# Nanobody variants against a Bdellovibrionales arsenate reductase

The target is arsenate reductase (glutaredoxin) from Bdellovibrionales.

Target sequence: MRDVIIFHNPKCSKSRETLELLKSNKIQPEIIEYLKTPLNKDKLLQLMALYKGDVRDFVRTKEDLFKELRPTITNKEEIATLLEKHPKLMERPLVVTSDRAAFGRPPEKVLELLT

Starting nanobody, numbered sequentially along the chain: QVKLEESGGGLVQAGGSLRLSCAASERADRVNFMAWFRQAPGAEREFVAVIYWGDGKIYYADSVKGRFTISRDNAKVTVYLQMNNLKREDTAVYFCAVQLPPDDDSGGRRYIYWGQGTQVTVSS

Predicted starting complex, target first:
């Protein structure tokens, strides 16, 4: 059975729904509350390497903080630097296995990771 | 053991339409949701749409919103996928899935049951 990690924000409804979906499918993920235990740049780069979509999906661009900072997010290095400094700009939940990652938006999308 | 029977796949020209169906050999009161996924050659399986049996909530992947419609027939325990304005990138094997309560006899690992898939091919 693959090890599953969820990067979780308990205040986010999609994050809670995704966690419950995983549990209802007999998956006990390792839960990382990335706002309490911030991810460093190296870890963020590792997560982006597992992601098959556009890495800009990692950034919550509609947040007021993002609009105020107006950061450059044209590559993984810029995104990792931004999210290390401002963890609340990270999109959630992120569900990760040994070789793949997906955002639970909608929560059922993470079922792609289960074989 | 639940069986899923998909139908409706085929060859269609870009811009055309197809309707997929999937019947589950299961009681409606045991179904939590039914869903469609797809897998193009050489690609990973991709979520398409889901409908919850209890409250009827529906979710779509962004790539199909506005073009695909999921629906159901409760009495027949059947889910449908109406696919309009088909594009070449919609070419894939489409899989039906159903979520049921855990089955102790199956070792508890078969929480979601998958169909065998039906081929959809969109030609230009």
């Amino acid at each position: 059975m693959r090890d599953v990690i969820i990067f979780h924000n308990p205040k986010c409804s999609k994050s809670r729904e995704t966690l419950e979906l995983l549990k209802s499918n007999k998956i006990q993920p390792e839960i990382i509350e990335y706002l309490k235990t911030p991810l460093n740049k190296d870890k963020l780069l590792q997560l982006m390497a597992l992601y098959k979509g556009d890495v800009r999906d990692f950034v919550r661009t509609k947040e007021d903080l993002f609009k105020e900072l107006r950061p450059t997010i044209t590559n993984k290095e810029e995104i990792a630097t931004l999210l290390e400094k401002h963890p609340k700009l990270m999109e959630r939940p992120l569900v990760v296995t040994s070789d793949r990652a997906a955002f639970g938006r909608p929560p059922e999308k993470v079922l792609e990771l289960l074989t | 053991q639940v069986k899923l029977e998909e139908s409706g796949g085929g060859l269609v020209q870009a811009g055309g339409s197809l309707r997929l169906s999937c019947a589950a050999s299961e009681r409606a009161d045991r179904v939590n949701f039914m869903a469609w996924f797809r897998q193009a050659p050489g690609a990973e399986r991709e979520f398409v749409a889901v409908i919850y049996w209890g409250d009827g909530k529906i979710y779509y992947a962004d790539s199909v919103k506005g073009r695909f419609t999921i629906s159901r027939d409760n009495a027949k325990v059947t889910v449908y996928l109406q696919m309009n304005n088909l594009k070449r990138e919609d070419t894939a094997v489409y899989f039906c899935a159903v979520q049921l309560p855990p089955d102790d006899d199956s070792g508890g690992r078969r929480y979601i049951y998958w169909g065998q898939g039906t081929q959809v091919t969109v030609s230009s």

All structures and binding outcomes here are computed rather than measured, so experiments might show something different.

1. Predicted binding by the I112T mutant trails that of the starting design. Binder Ile112, in CDR3, rests against target Leu111, and with threonine there the binder cannot be placed reliably. The smaller, more polar side chain probably weakens a hydrophobic contact that this design needs.

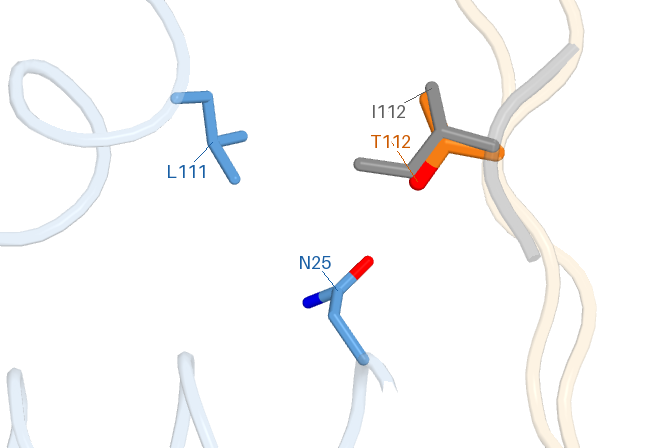
I112T near target Asn25 and Leu111, overlaid on the earlier pose, with the old side chain in gray, the new one in orange and target residues in blue. Only one of the repeated predictions is pictured each time, with dashes for its possible hydrogen bonds; the text goes by what most predictions agree on, which may be fewer bonds.

2. Y59A/G108D/Y111H/I112V versus the best design so far: the predicted advantage stays with the starting design. Binder Tyr59 (CDR2) originally lies against target Pro106, and Ile112 against target Leu111, while Tyr111 only grazes target Ser24 and Gly108 has no stable contact. The mutant has no dependable binding mode. Trimming two packing side chains may be responsible, but the changes cannot be separated.

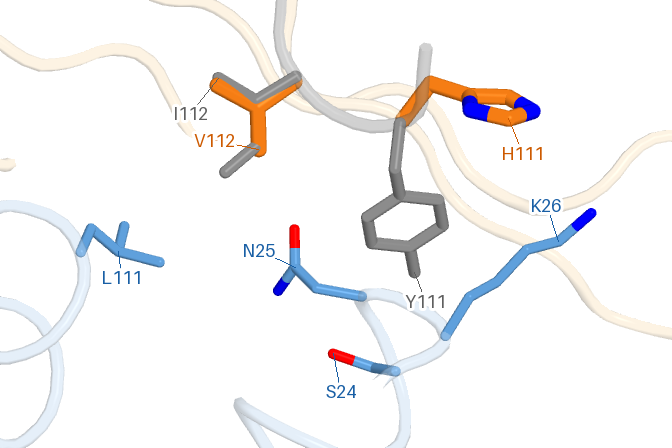
Y111H and I112V, overlaid on the earlier pose, with target Ser24, Asn25, Lys26 and Leu111.

3. With V50I/Q99T/P102I/R109N in place, the binder is predicted to underperform the starting design. Binder Val50 (CDR2) sits against target Glu108. In CDR3, Gln99 brushes target Leu21 and Ser24, while Pro102 and Arg109 have no lasting partner. The mutant's placement is uncertain, so its contacts offer no explanation.

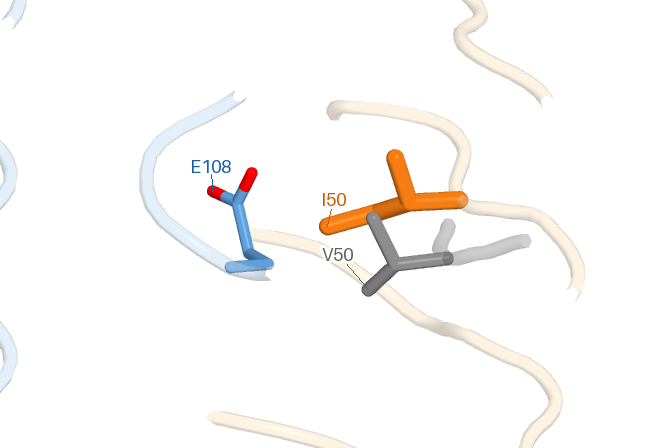
V50I beside target Glu108.

4. The modelled interface of F33V/Q99S is likely about as good as that of the starting design. In CDR1, Val33 packs against target Glu108, whereas Phe33 only skimmed target Leu21. Binder Ser99 gives up the faint contacts of glutamine, and framework Phe47 loses its contact with target Glu108. Gains and losses may cancel, and neither change is kept.

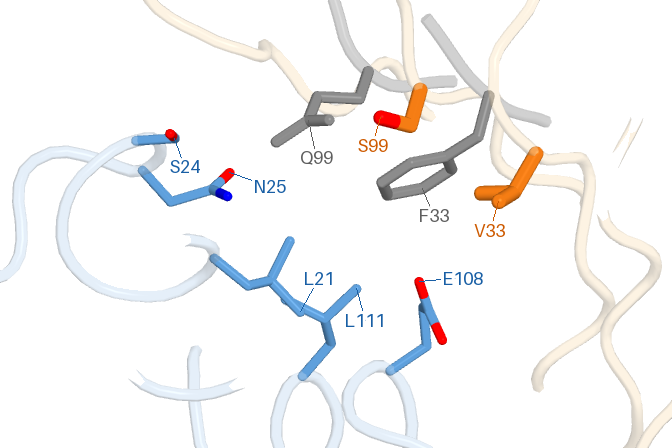
F33V and Q99S with target Leu21, Ser24, Asn25, Glu108 and Leu111.

5. The F33Y/V50W/Y52I/Y59F mutant's predicted engagement with the target likely fades relative to the starting design, and no reliable pose emerges. Isoleucine cannot supply the hydrogen bond from binder Tyr52 to target Glu108, and tryptophan may crowd the spot where Val50 meets that glutamate. The hydroxyl added at binder position 33, or the one removed at 59, could also contribute.

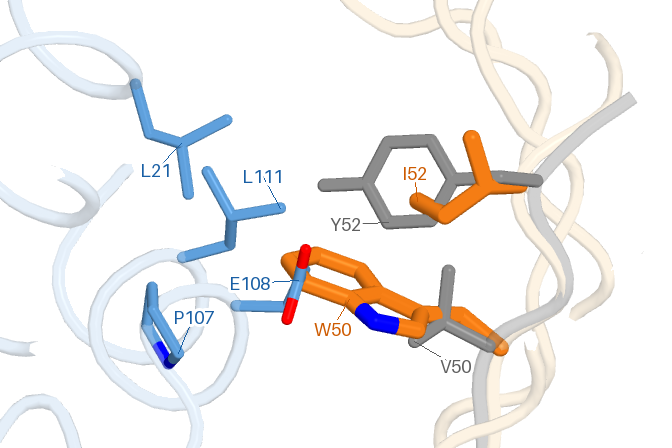
V50W and Y52I, overlaid on the earlier pose, with target Leu21, Pro107, Glu108 and Leu111.

6. Predicted binding by the Y52R/D103S mutant far surpasses that of the starting design. In CDR2, Tyr52 offered target Glu108 a hydrogen bond and packing, whereas Arg52 forms salt bridges with both target Glu17 and Glu108. A long, positive side chain suits this acidic pair and probably explains the gain. Binder position 103 has no stable contact before or after, although removing its negative charge could help indirectly. Both changes are carried forward.

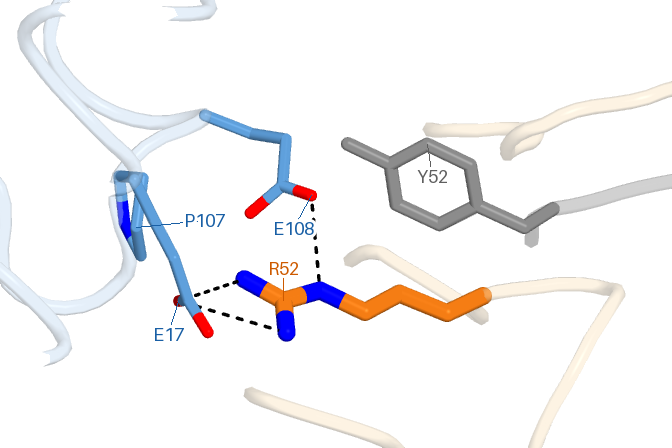
Y52R with target Glu17, Pro107 and Glu108.

7. Q99N versus the best design so far: the predicted advantage goes to the mutant. Binder Gln99, which by now hydrogen-bonds to target Ser24, becomes a shorter amide that bonds to target Asn25 and lies against Leu111. The pose shifts, so that binder Asn32 hydrogen-bonds to target Ser24, while binder Lys57 and Tyr59 reach target Glu17 through a salt bridge and a hydrogen bond. These gains appear to outweigh the lost framework contacts of Phe37 with target Leu111 and Glu44 with target Arg100. Q99N is kept.

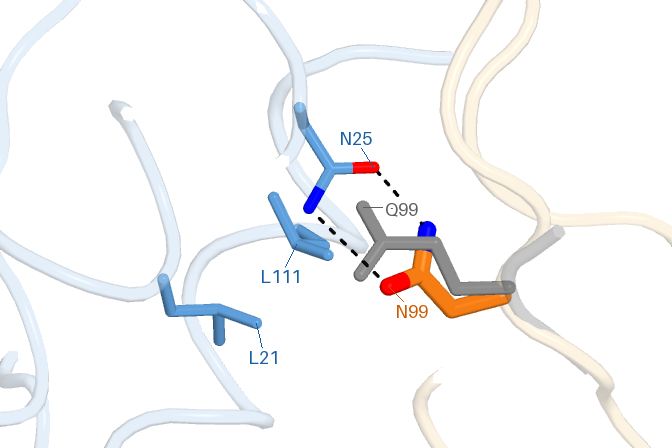
Q99N with target Leu21, Asn25 and Leu111, the earlier binder overlaid on the mutant's pose.

8. With N32Y/K57P/P101R/P102Y in place, the binder is expected to underperform the best design so far. None of the new side chains holds a contact. Binder Asn32 had bonded to target Ser24, Lys57 had paired with target Glu17, and Pro102 and, faintly, Pro101 had touched target Asn25. A shifted pose restores the framework contacts of Phe37 and Glu44 but breaks others, including a salt bridge from binder Asp104 to target Lys26. The lost polar contacts plausibly account for the decline.

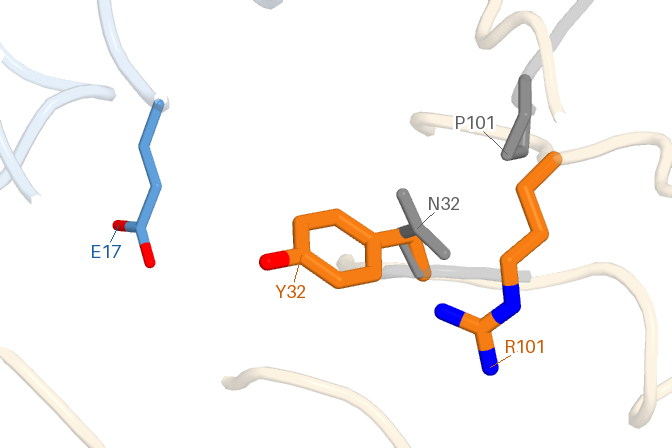
N32Y and P101R with target Glu17, the earlier binder overlaid on the mutant's pose.

9. The modelled interface of V50R/Y111D is likely far worse than that of the best design so far, and the mutant finds no settled position. Binder Tyr111 had lain against target Asn25, Ile27 and Leu114, a partly hydrophobic patch that probably suits aspartate poorly. Arginine at binder position 50 complements target Glu108 in charge but may not fit where valine did. Either change could be responsible.

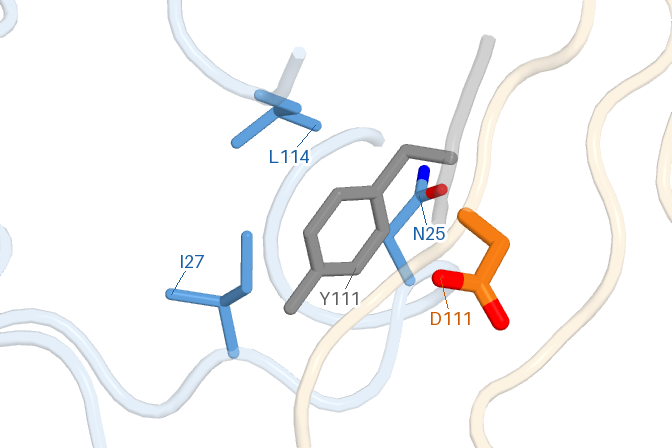
Y111D with target Asn25, Ile27 and Leu114.

10. The R30N/P101R/Y111R/I112T mutant's predicted engagement with the target likely intensifies relative to the best design so far. Binder Arg111 trades the tyrosine's contacts for packing and a backbone-to-backbone hydrogen bond with target Ser24. Binder Thr112 hydrogen-bonds to target Asn25, whereas isoleucine touched target Thr115. Binder Asn30 and Arg101 have no stable partners. The pose moves, recovering the Phe37 and Glu44 framework contacts and losing the polar links that Asn32, Lys57 and Tyr59 gained in mutant 7. All four changes are kept, including I112T, which was unfavorable alone in the starting design and whose effect may depend on its surroundings.

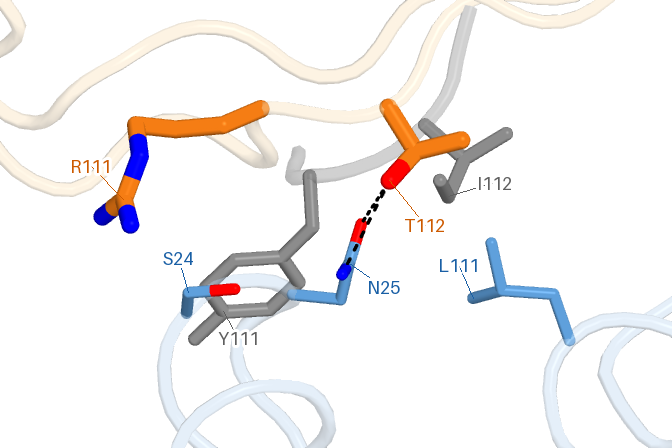
Y111R and I112T with target Ser24, Asn25 and Leu111, the earlier binder overlaid on the mutant's pose.

11. Predicted binding by the R110A mutant trails that of the best design so far. Binder Arg110 hydrogen-bonds to the backbone of target Asn25 and lies along Asn25 and Lys26, while alanine merely grazes target Ser24. Neighboring binder Arg111 also loses its hold on Ser24, suggesting that a long side chain at 110 helps seat this stretch of CDR3.

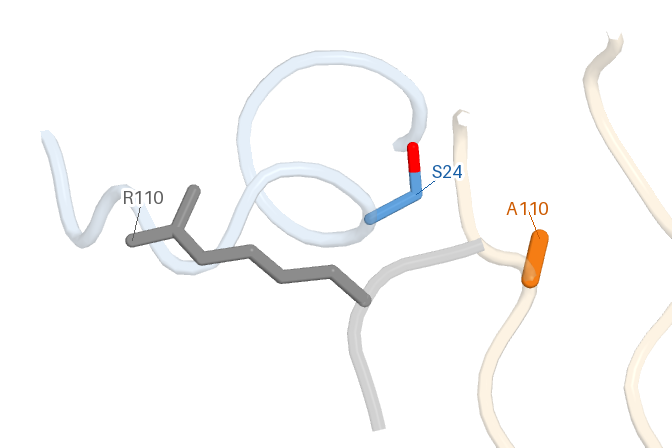
R110A with target Ser24, the earlier binder overlaid on the mutant's pose.

12. F33L versus the best design so far: the mutant is at a large predicted disadvantage. Binder Phe33 now spans target Leu21, Glu108 and Leu111, and leucine keeps only the Glu108 contact. Binder Arg110 also slips off target Lys26. Hydrophobicity alone seems insufficient here, as the broad ring is apparently needed to reach both target leucines.

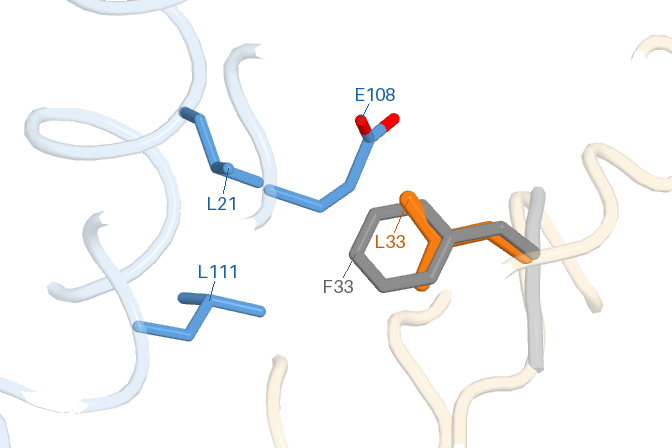
F33L with target Leu21, Glu108 and Leu111.

13. With R111V in place, the binder is predicted to underperform the best design so far. Valine makes only glancing contact with target Ser24, where arginine had packed and formed a backbone hydrogen bond. Binder Arg110 also stops packing against target Asn25 and Lys26. Valine has the same backbone groups, so its short, branched side chain may act by altering how the loop lies.

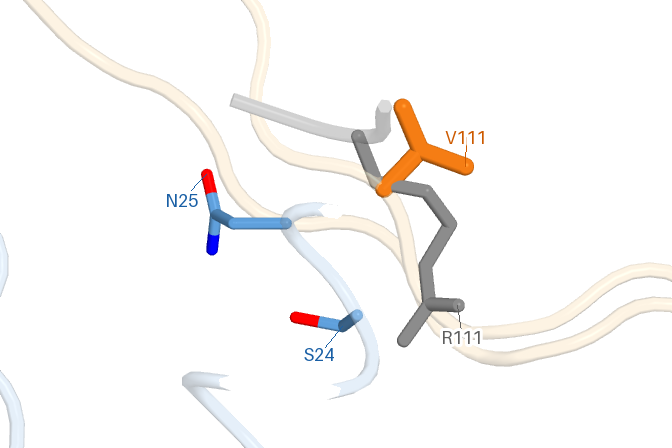
R111V with target Ser24 and Asn25.

14. The modelled interface of F33Y is likely far worse than that of the best design so far. The change adds only a hydroxyl to the binder ring that meets target Leu21, Glu108 and Leu111, yet the mutant cannot be positioned reliably. The site probably lacks either room for that group or a hydrogen-bond partner to offset its burial.

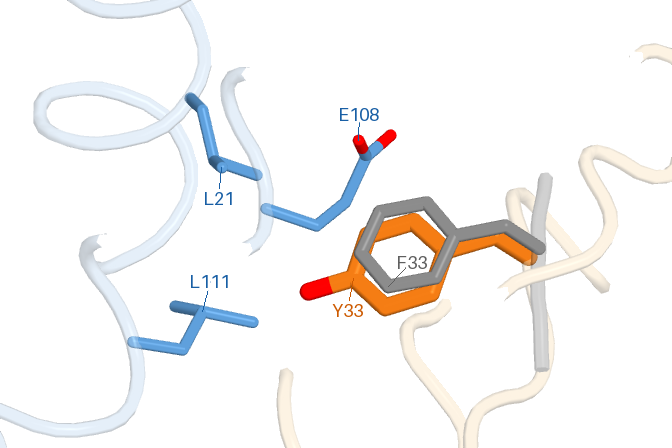
F33Y with target Leu21, Glu108 and Leu111.

15. The Y59P/N99F mutant's predicted engagement likely fades sharply relative to the best design so far. Binder Pro59 still meets target Pro106, and Phe99 packs against target Leu21 and Ser24, which Asn99 only brushes at this stage. However, framework Arg45 loses its backbone hydrogen bond to target Arg100, and binder Arg110 loses its packing against target Asn25 and Lys26. Proline may distort CDR2, or the bulky ring may displace CDR3.

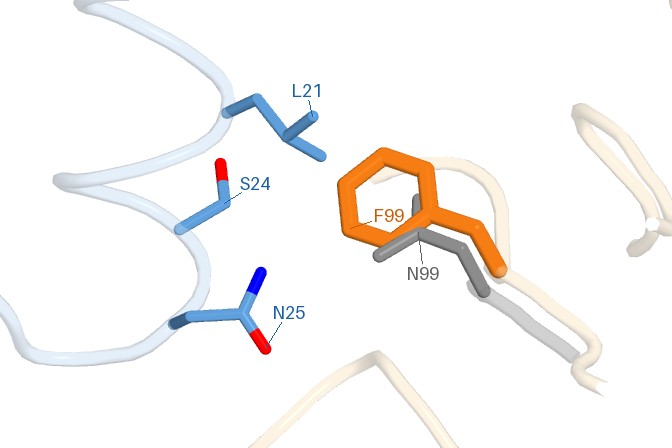
N99F with target Leu21, Ser24 and Asn25.

16. Predicted binding by the V50P/G108W/R109S/R110Q mutant resembles that of the best design so far. Binder Pro50 retains contact with target Glu108, and Ser109 stays peripheral. Binder Trp108 exchanges glycine's backbone hydrogen bond to target Lys26 for packing against target Lys23, Ile27, Gln28 and Pro29. Binder Gln110 preserves arginine's packing against target Asn25 and Lys26, but not its hydrogen bond. Binder Thr112 gains a backbone bond with target Ser24, while Arg45 loses its bond to target Arg100. The trades appear to balance, and the changes are not kept.

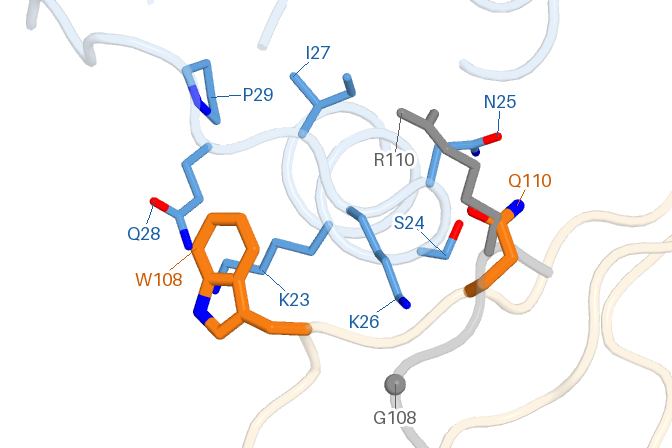
R110Q and G108W with target Lys23, Ser24, Asn25, Lys26, Ile27, Gln28 and Pro29.

The best design overall is mutant 10, which carries R30N/Y52R/Q99N/P101R/D103S/Y111R/I112T. Its predicted binding is far better than that of the starting design, and its interface is modelled with moderate confidence.

Final sequence: QVKLEESGGGLVQAGGSLRLSCAASERADNVNFMAWFRQAPGAEREFVAVIRWGDGKIYYADSVKGRFTISRDNAKVTVYLQMNNLKREDTAVYFCAVNLRPSDDSGGRRRTYWGQGTQVTVSS

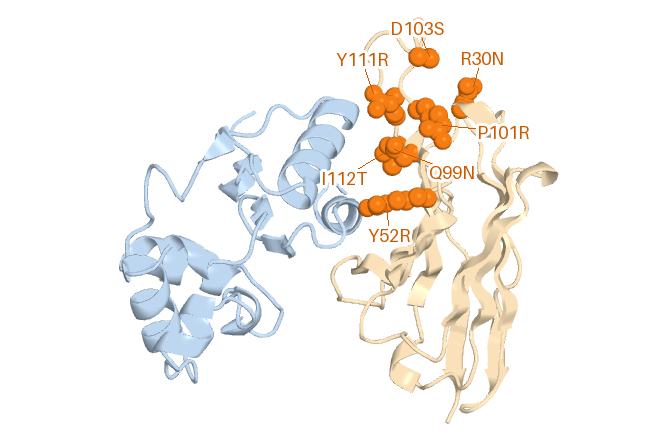
The whole final complex, with the target in pale blue, the binder in pale orange and side chains that differ from the start as orange spheres.

Against this target, the predictions favor arginine at binder position 52, bridging target Glu17 and Glu108, and phenylalanine at 33, covering target Leu21, Glu108 and Leu111. A compact residue seems best at binder position 50, since valine and proline are tolerated while larger residues appear only in poorer combinations. Binder Tyr59 and Phe47 cover target Pro106. The framework also supplies aromatic packing from Phe37 and Trp114 against target Leu111, and holds target Arg100 through a Glu44 salt bridge and an Arg45 backbone bond.

In CDR3, the predictions favor asparagine over glutamine at 99 and a loop that follows target Ser24, Asn25 and Lys26. That loop carries a long polar side chain at 110, arginine at 111 and, in this setting, a hydrogen-bonding threonine at 112. The models argue against leucine or tyrosine at binder position 33, alanine at 110 and valine at 111, and suggest caution with bulky additions whose new packing comes at the expense of existing hydrogen bonds.